The target was UNC-52, the basement membrane proteoglycan of Caenorhabditis elegans, or rather the portion of it given below. The site was mostly loops, with short stretches of helix and strand, and it presented a mixture of charged side chains, exposed backbone and small nonpolar patches to an antibody Fv.

Target sequence: KDRLMFAGDAEGVTISDIEERTIDRNTPFSFFKTGYLTFDGTTDGVAKYWRLPQRFLGDKVTAYGGKMEFEIEFSGSGHHSSEPMVVLKGNQNILVHRVRNQEHVLRSDSPVRITVETYETNYEQLNGAAATREDLLMVLADLDAFLIRATHVAHQTSTSLGDVSWEIAVDRYTPDGLALEVEQ

Starting Fv: VH: QVQLQQWGAGLLKPSETLSLTCAVYYGTFEGYYWTWFRQPPGKGLEWIGEIYHVGSTNYNPSLRGRVSISVDTSKKQFSLKLRSVNAADTAVYYCARGRYYQEFDSWGQGTLVTVSS VL: EIVLTQSPGTLSLSPGERATLSCRASQSVTMSYLAWYQQTPGQAPRLLIAGASHRATGIPDRFSGSGSGTDFTLTISRLEPEDFVVYFCQQYSYTPKTFGPGTKVDIK

Predicted complex (target, then binder):
Amino acid sequence: KDRLMFAGDAEGVTISDIEERTIDRNTPFSFFKTGYLTFDGTTDGVAKYWRLPQRFLGDKVTAYGGKMEFEIEFSGSGHHSSEPMVVLKGNQNILVHRVRNQEHVLRSDSPVRITVETYETNYEQLNGAAATREDLLMVLADLDAFLIRATHVAHQTSTSLGDVSWEIAVDRYTPDGLALEVEQ
Amino acid sequence: QVQLQQWGAGLLKPSETLSLTCAVYYGTFEGYYWTWFRQPPGKGLEWIGEIYHVGSTNYNPSLRGRVSISVDTSKKQFSLKLRSVNAADTAVYYCARGRYYQEFDSWGQGTLVTVSS
Amino acid sequence: EIVLTQSPGTLSLSPGERATLSCRASQSVTMSYLAWYQQTPGQAPRLLIAGASHRATGIPDRFSGSGSGTDFTLTISRLEPEDFVVYFCQQYSYTPKTFGPGTKVDIK
Repeated sequence: KDRLMFAGDAEGVTISDIEERTIDRNTPFSFFKTGYLTFDGTTDGVAKYWRLPQRFLGDKVTAYGGKMEFEIEFSGSGHHSSEPMVVLKGNQNILVHRVRNQEHVLRSDSPVRITVETYETNYEQLNGAAATREDLLMVLADLDAFLIRATHVAHQTSTSLGDVSWEIAVDRYTPDGLALEVEQ
Repeated sequence: QVQLQQWGAGLLKPSETLSLTCAVYYGTFEGYYWTWFRQPPGKGLEWIGEIYHVGSTNYNPSLRGRVSISVDTSKKQFSLKLRSVNAADTAVYYCARGRYYQEFDSWGQGTLVTVSS
Repeated sequence: EIVLTQSPGTLSLSPGERATLSCRASQSVTMSYLAWYQQTPGQAPRLLIAGASHRATGIPDRFSGSGSGTDFTLTISRLEPEDFVVYFCQQYSYTPKTFGPGTKVDIK
């Protein structure tokens, strides 16, 4: 289980666009809210993501069947972003998770816990096509990027990320074990 | 290919509880939203609600006080109960499988439920 | 609640002709989370299109979808005998999920 607690440290998290270009290097993070990483540089209309550090990347096949969780909070108003909440990139493929019914789930100054179980049924390709189990396993086998949305509404003044965790399945299997359990 | 088969009583009196069960064959149970719909005669489909494989539920607000959906993962089955039925509950009821984004790629055969007066 | 309307109510055509079916939403369907289904009377629906434009597995390429926002279209490029049934749209951007009333494609 990998975890980010943000006890006064960003723990390697950076701000990027969806193409993983680092942006806003000169805007410092703040930690005034215990357990949160806060960033105030979201007023320029550019879609921004929290970019997770290297320990969340690499061979993550054992995360299949587990879950990722994190808390988000933002201050702002206006239309909700159409950008994905989670972006996973690996083996030259990209899968995303978008929050359904987000206008009722995500409200200004109201922290919310997001849980995404690591099954293909919770992901889609960038173009909106359904993800397959093979797509997800290939992305997890060599995970190059793990991004979490940081810009949630059109007129956002601040964004916060907290308590990030990624758990493996309760009945974890090796890659060989997963092969034995695959339905045809 | 995944197959959904449904069963339950098709003729009810007012105030009774509708009870239907759907069994899942030849497919993965995990990761899916197991869903009930109904289609009143001459009308369109209405989403009743869903249950995720670990048991969490979400219901149509119009039915929330009367509906419950349950799952038995060991049998790969899920069930609908609709309490206090009346004539407006007469419909064909369908179970279906959806992924998180709620398009429904597999459906049961349908069960006509008639509430007599 | 998102209301979906479909037009025309009935579309009378011959085999081999092109069918164009419309679905309009009462407010924008964010992310184009709109599906199209085919339903033969007395049978369960069959998913044709998801995400406004993505054919479901096993669906012939004569079926295509397009549109965004409030206006969506299902096109059947060349009608086959089995296509003379009812088609309806469904939005899944908002809870509760809602369905259109259907368009019947009727043989002329």

All structures and binding effects here are computed predictions, not experimental findings. Numbering runs sequentially along each chain rather than by an antibody scheme, and binder residues are marked VH or VL. Each step was made on the best design so far, the incumbent, and compared with it.

With VL M31W, the Fv was predicted to grip the target better. The CDR-L1 methionine had rested against target S82 and R98. Tryptophan kept both contacts, reached target Q102 and hydrogen-bonded to the backbone of target S82. An indole offers a broad face and an NH donor, which probably suited this polar surface. The variant became the incumbent.

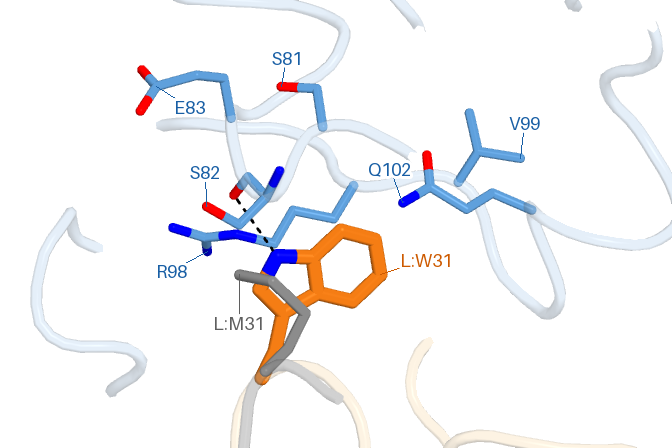
VL M31W beside target S82, R98 and Q102, with the old side chain gray, the new one orange and target residues blue. Dashes in these pictures mark polar contacts in a single prediction; the text counts only contacts that most of the models share.

Once VH R99T/E103W was added in CDR-H3, binding was expected to increase again. The arginine had lain against target T121 and A130 and bonded to the backbone of target Y123, whereas threonine only grazed T121. Tryptophan, meanwhile, settled onto target A130, which the glutamate had scarcely reached. Covering that alanine may have outweighed the losses, including a salt bridge from VH E50 to target R100, but neither mutation was tested alone. Both were carried forward.

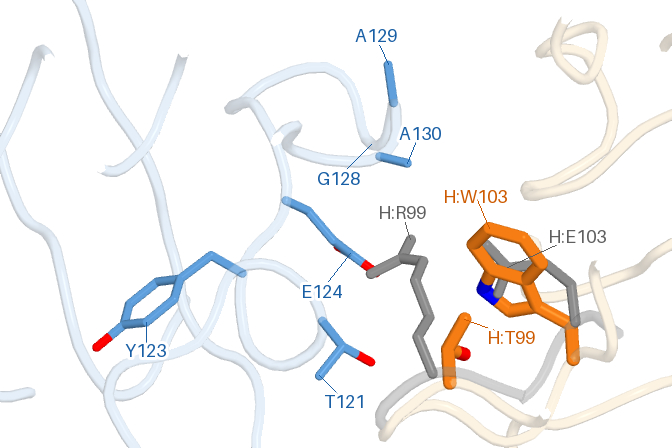
VH R99T/E103W with target T121, Y123 and A130.

When VH V54L was introduced in CDR-H2, the modelled interaction stayed about the same. Valine had made no consistent contact, and the longer leucine reached target L180. That extra nonpolar contact apparently counted for little, and the incumbent stood.

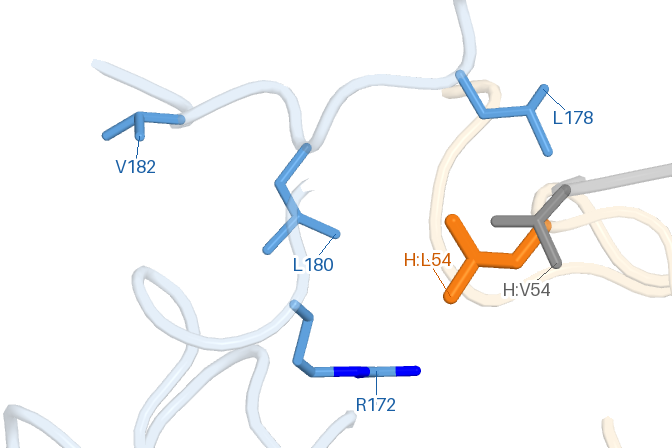
VH V54L near target R172, L178, L180 and V182.

Next came VL Y33H in CDR-L1, and predicted binding worsened. Tyrosine had both hydrogen-bonded to target E124 and packed against it; histidine kept only the bond. Elsewhere, VH Y52 lost its hydrogen bond to target E117. The larger ring seemed to contribute something beyond its polar group, and tyrosine was retained.

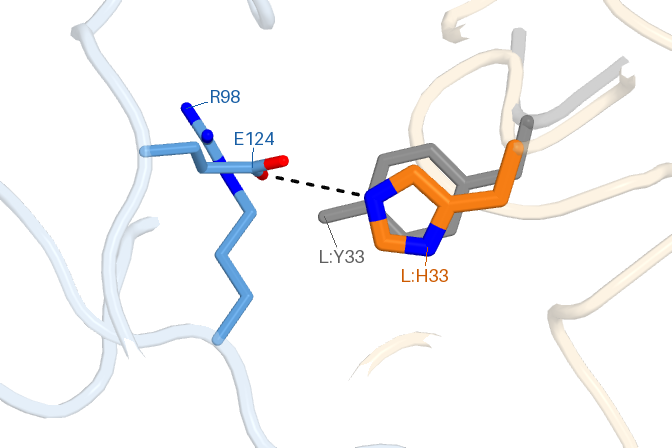
VL Y33H with target R98 and E124.

With VL K97F in CDR-L3, the computed grip was about level with the incumbent's. The lysine had sat near the like charge of target R100 in the starting design, but by now had no stable contact. Phenylalanine merely brushed that arginine, and the mutation was not kept.

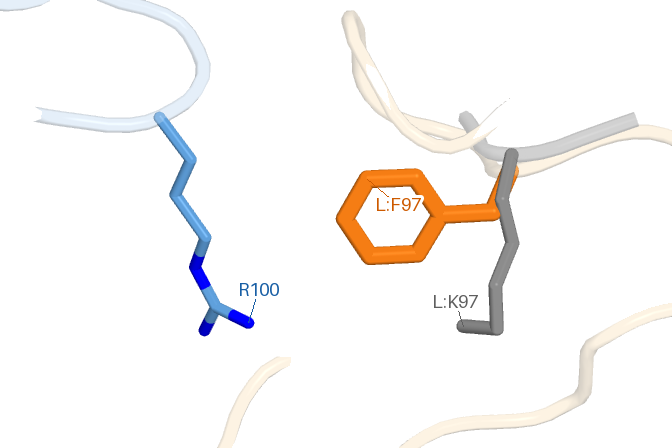
VL K97F and target R100.

For VL K97Y, binding was likewise expected to stay level. Tyrosine also just skimmed target R100, and although the VH E50 salt bridge to that residue returned, other contacts slipped. Neither ring appeared to engage the arginine closely enough to matter, so lysine stayed.

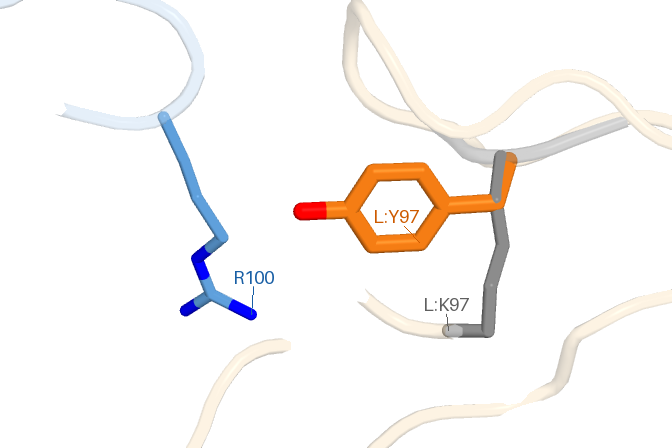
VL K97Y and target R100.

Once VH E30L was introduced in CDR-H1, the predicted interaction weakened drastically. The glutamate had packed against target Y119; with leucine, the Fv could not be placed on the target with any confidence. Charge or polarity may have mattered here, but the old packing contact alone did not explain so large a loss. The mutation was discarded.

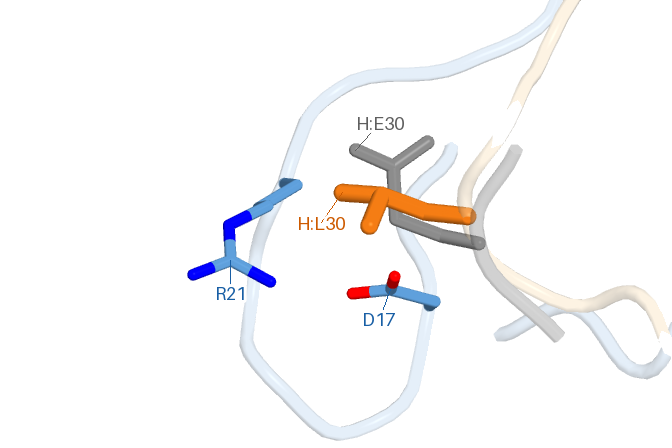
VH E30L, with the previous binder superimposed on the new pose and target D17 and R21 drawn.

The next step was VH V54R, and predicted binding improved slightly. Where valine had been out of contact, arginine lay along target E117 and formed a salt bridge with it. It also pressed against target R172, whose like charge may have limited the gain. Since leucine had made little difference, the benefit plausibly came from reaching the carboxylate with a positive charge. This became the incumbent.

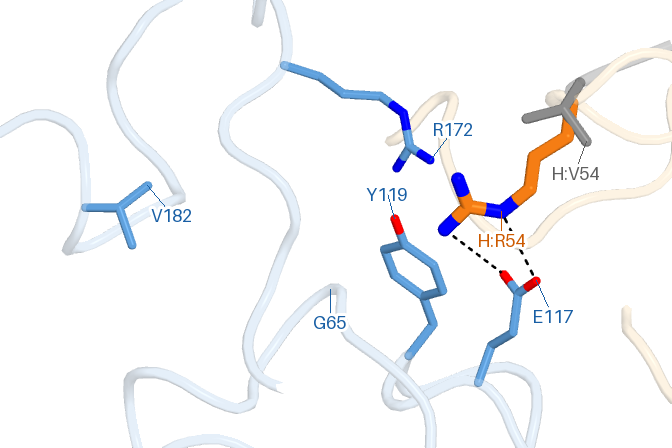
VH V54R among target G65, E117, Y119 and R172.

With VH Y100Q, the Fv was predicted to hold the target far less well. This CDR-H3 tyrosine had nestled against target H97, R100 and N122, with hydrogen bonds to that arginine as well. The glutamine variant gave no trustworthy pose from which to read contacts. Presumably a flexible amide could not replace the ring's packing surface, and tyrosine stayed.

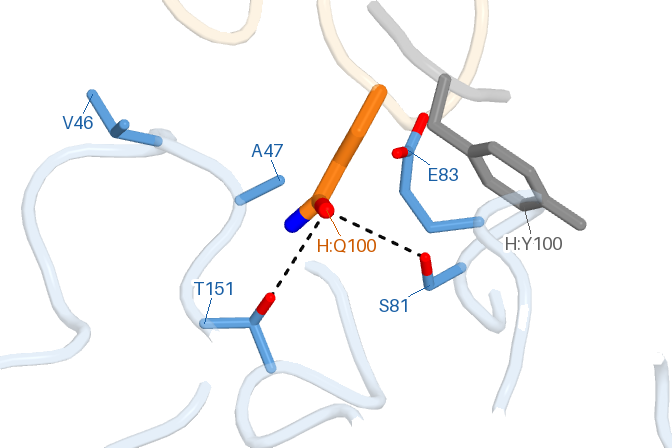
VH Y100Q, with the previous binder overlaid on the new pose near target V46, A47, S81, E83 and T151.

For the framework mutation VL A50F, binding was expected to decrease relative to the incumbent. Alanine had made no lasting contact, whereas phenylalanine covered target A129 and A130. The added packing did not by itself explain the decline, and the mutation was dropped.

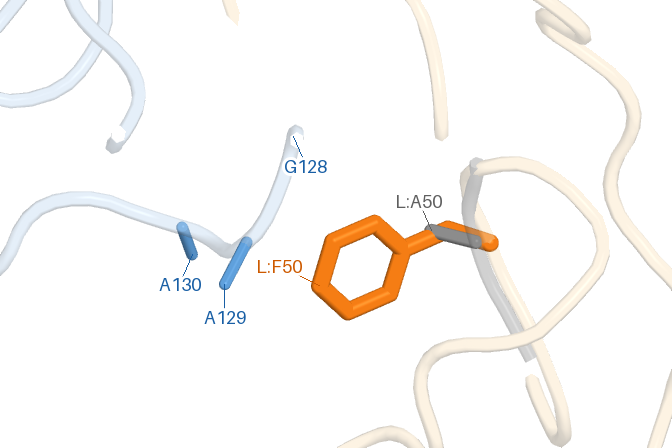
VL A50F beside target G128, A129 and A130.

When VL A50Y was introduced instead, the modelled interaction strengthened slightly. Tyrosine covered the same alanines but also hydrogen-bonded to the backbone of target A130. Both aromatic variants lost a backbone hydrogen bond from VH Y100 to target T121, so that could not account for their difference. The hydroxyl was the likelier cause, perhaps satisfying a backbone group that phenylalanine only shielded from water. This variant took over as incumbent.

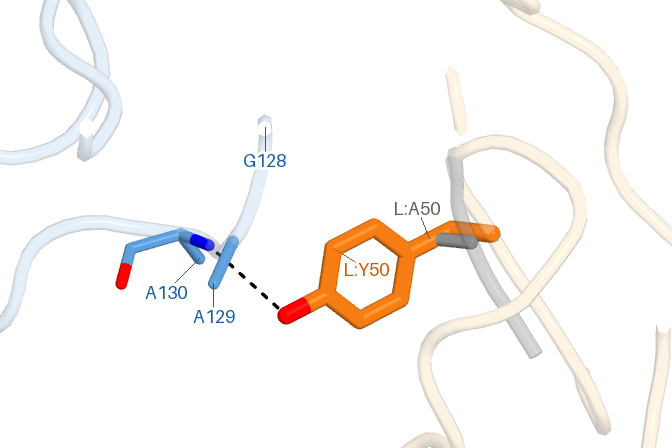
VL A50Y beside target G128, A129 and A130.

Then came VH H53I/VL T95N, and predicted binding worsened sharply. In CDR-H2, histidine had leaned on target Y119, and isoleucine found no steady partner. In CDR-L3, threonine's backbone hydrogen bond to target N101 gave way to a glancing contact. VH E30 also came away from target Y119, and VH R54 stopped packing on target E117. This step alone could not apportion the damage, and the pair was rejected.

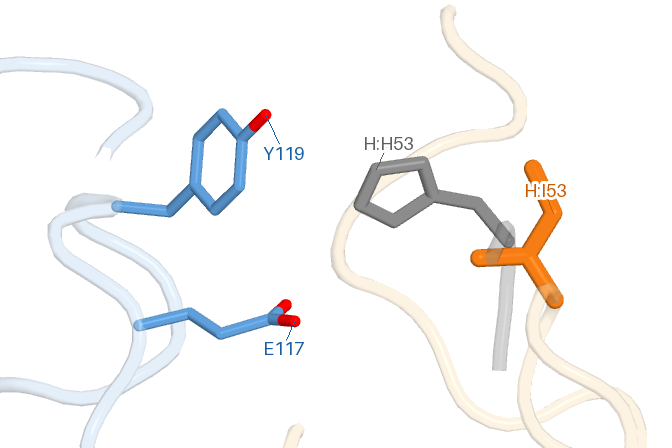
VH H53I with target E117 and Y119.

With VH Y100T, the computed grip was far poorer than the incumbent's. As with glutamine, no reliable pose emerged. The short, branched threonine presumably could not span target H97, R100 and N122 as the ring had, and tyrosine was again retained.

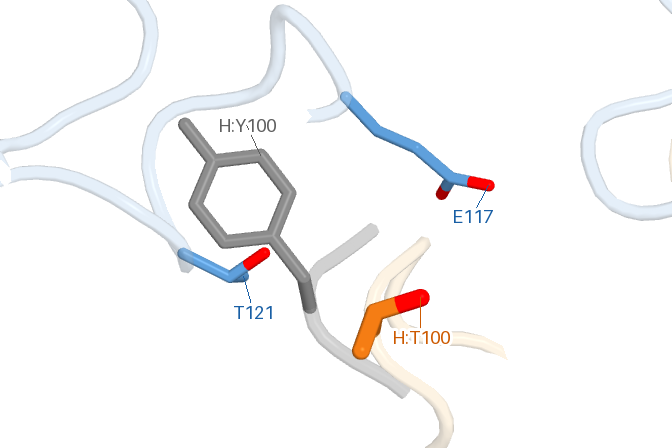
VH Y100T, with the previous binder superimposed on the new pose and target E117 and T121 drawn.

With VL T95N taken alone, binding was expected to stay level, and the incumbent remained. The backbone hydrogen bond to target N101 again dwindled to a light touch, at no evident cost. That pointed to VH H53I as the likely source of the earlier loss, although an effect peculiar to the pair could not be excluded.

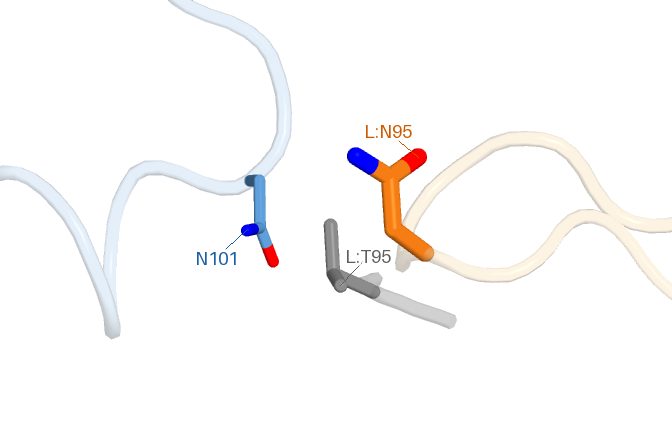
VL T95N and target N101.

The best design overall carried VH V54R/R99T/E103W and VL M31W/A50Y. It was predicted to bind far better than the starting Fv, and its interface was modelled with confidence.

Final Fv: VH: QVQLQQWGAGLLKPSETLSLTCAVYYGTFEGYYWTWFRQPPGKGLEWIGEIYHRGSTNYNPSLRGRVSISVDTSKKQFSLKLRSVNAADTAVYYCARGTYYQWFDSWGQGTLVTVSS VL: EIVLTQSPGTLSLSPGERATLSCRASQSVTWSYLAWYQQTPGQAPRLLIYGASHRATGIPDRFSGSGSGTDFTLTISRLEPEDFVVYFCQQYSYTPKTFGPGTKVDIK

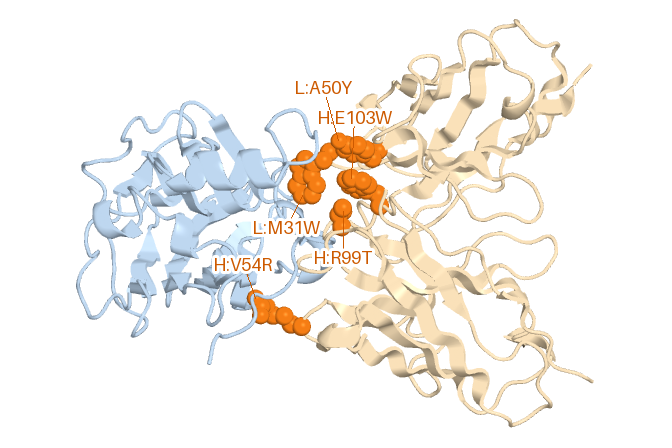
The whole final complex, with the target pale blue, the binder pale orange and the side chains that differ from the start as orange spheres.

Taken together, the predictions favored aromatic side chains that combined packing with hydrogen bonding. At the center, they favored tyrosine at VH 100 against target H97, R100 and N122, with the untested VH Y101 alongside it on target R98, N122 and E124. Around that core, they preferred tryptophan at VL 31 by target S82, tyrosine at VL 33 on target E124 and, more modestly, tyrosine at VL 50 over target A129 and A130. VH T99 and VH W103 were favored as a pair. Near target E117 and Y119, the preference was for polar residues: glutamate at VH 30, probably histidine at VH 53 and, for a small gain, arginine at VH 54.

The changes to avoid, by these predictions, were smaller polar residues at VH 100, leucine at VH 30, histidine at VL 33, phenylalanine at VL 50 and probably isoleucine at VH 53. VL 95 and VL 97 tolerated the single mutations tried but offered no predicted gain.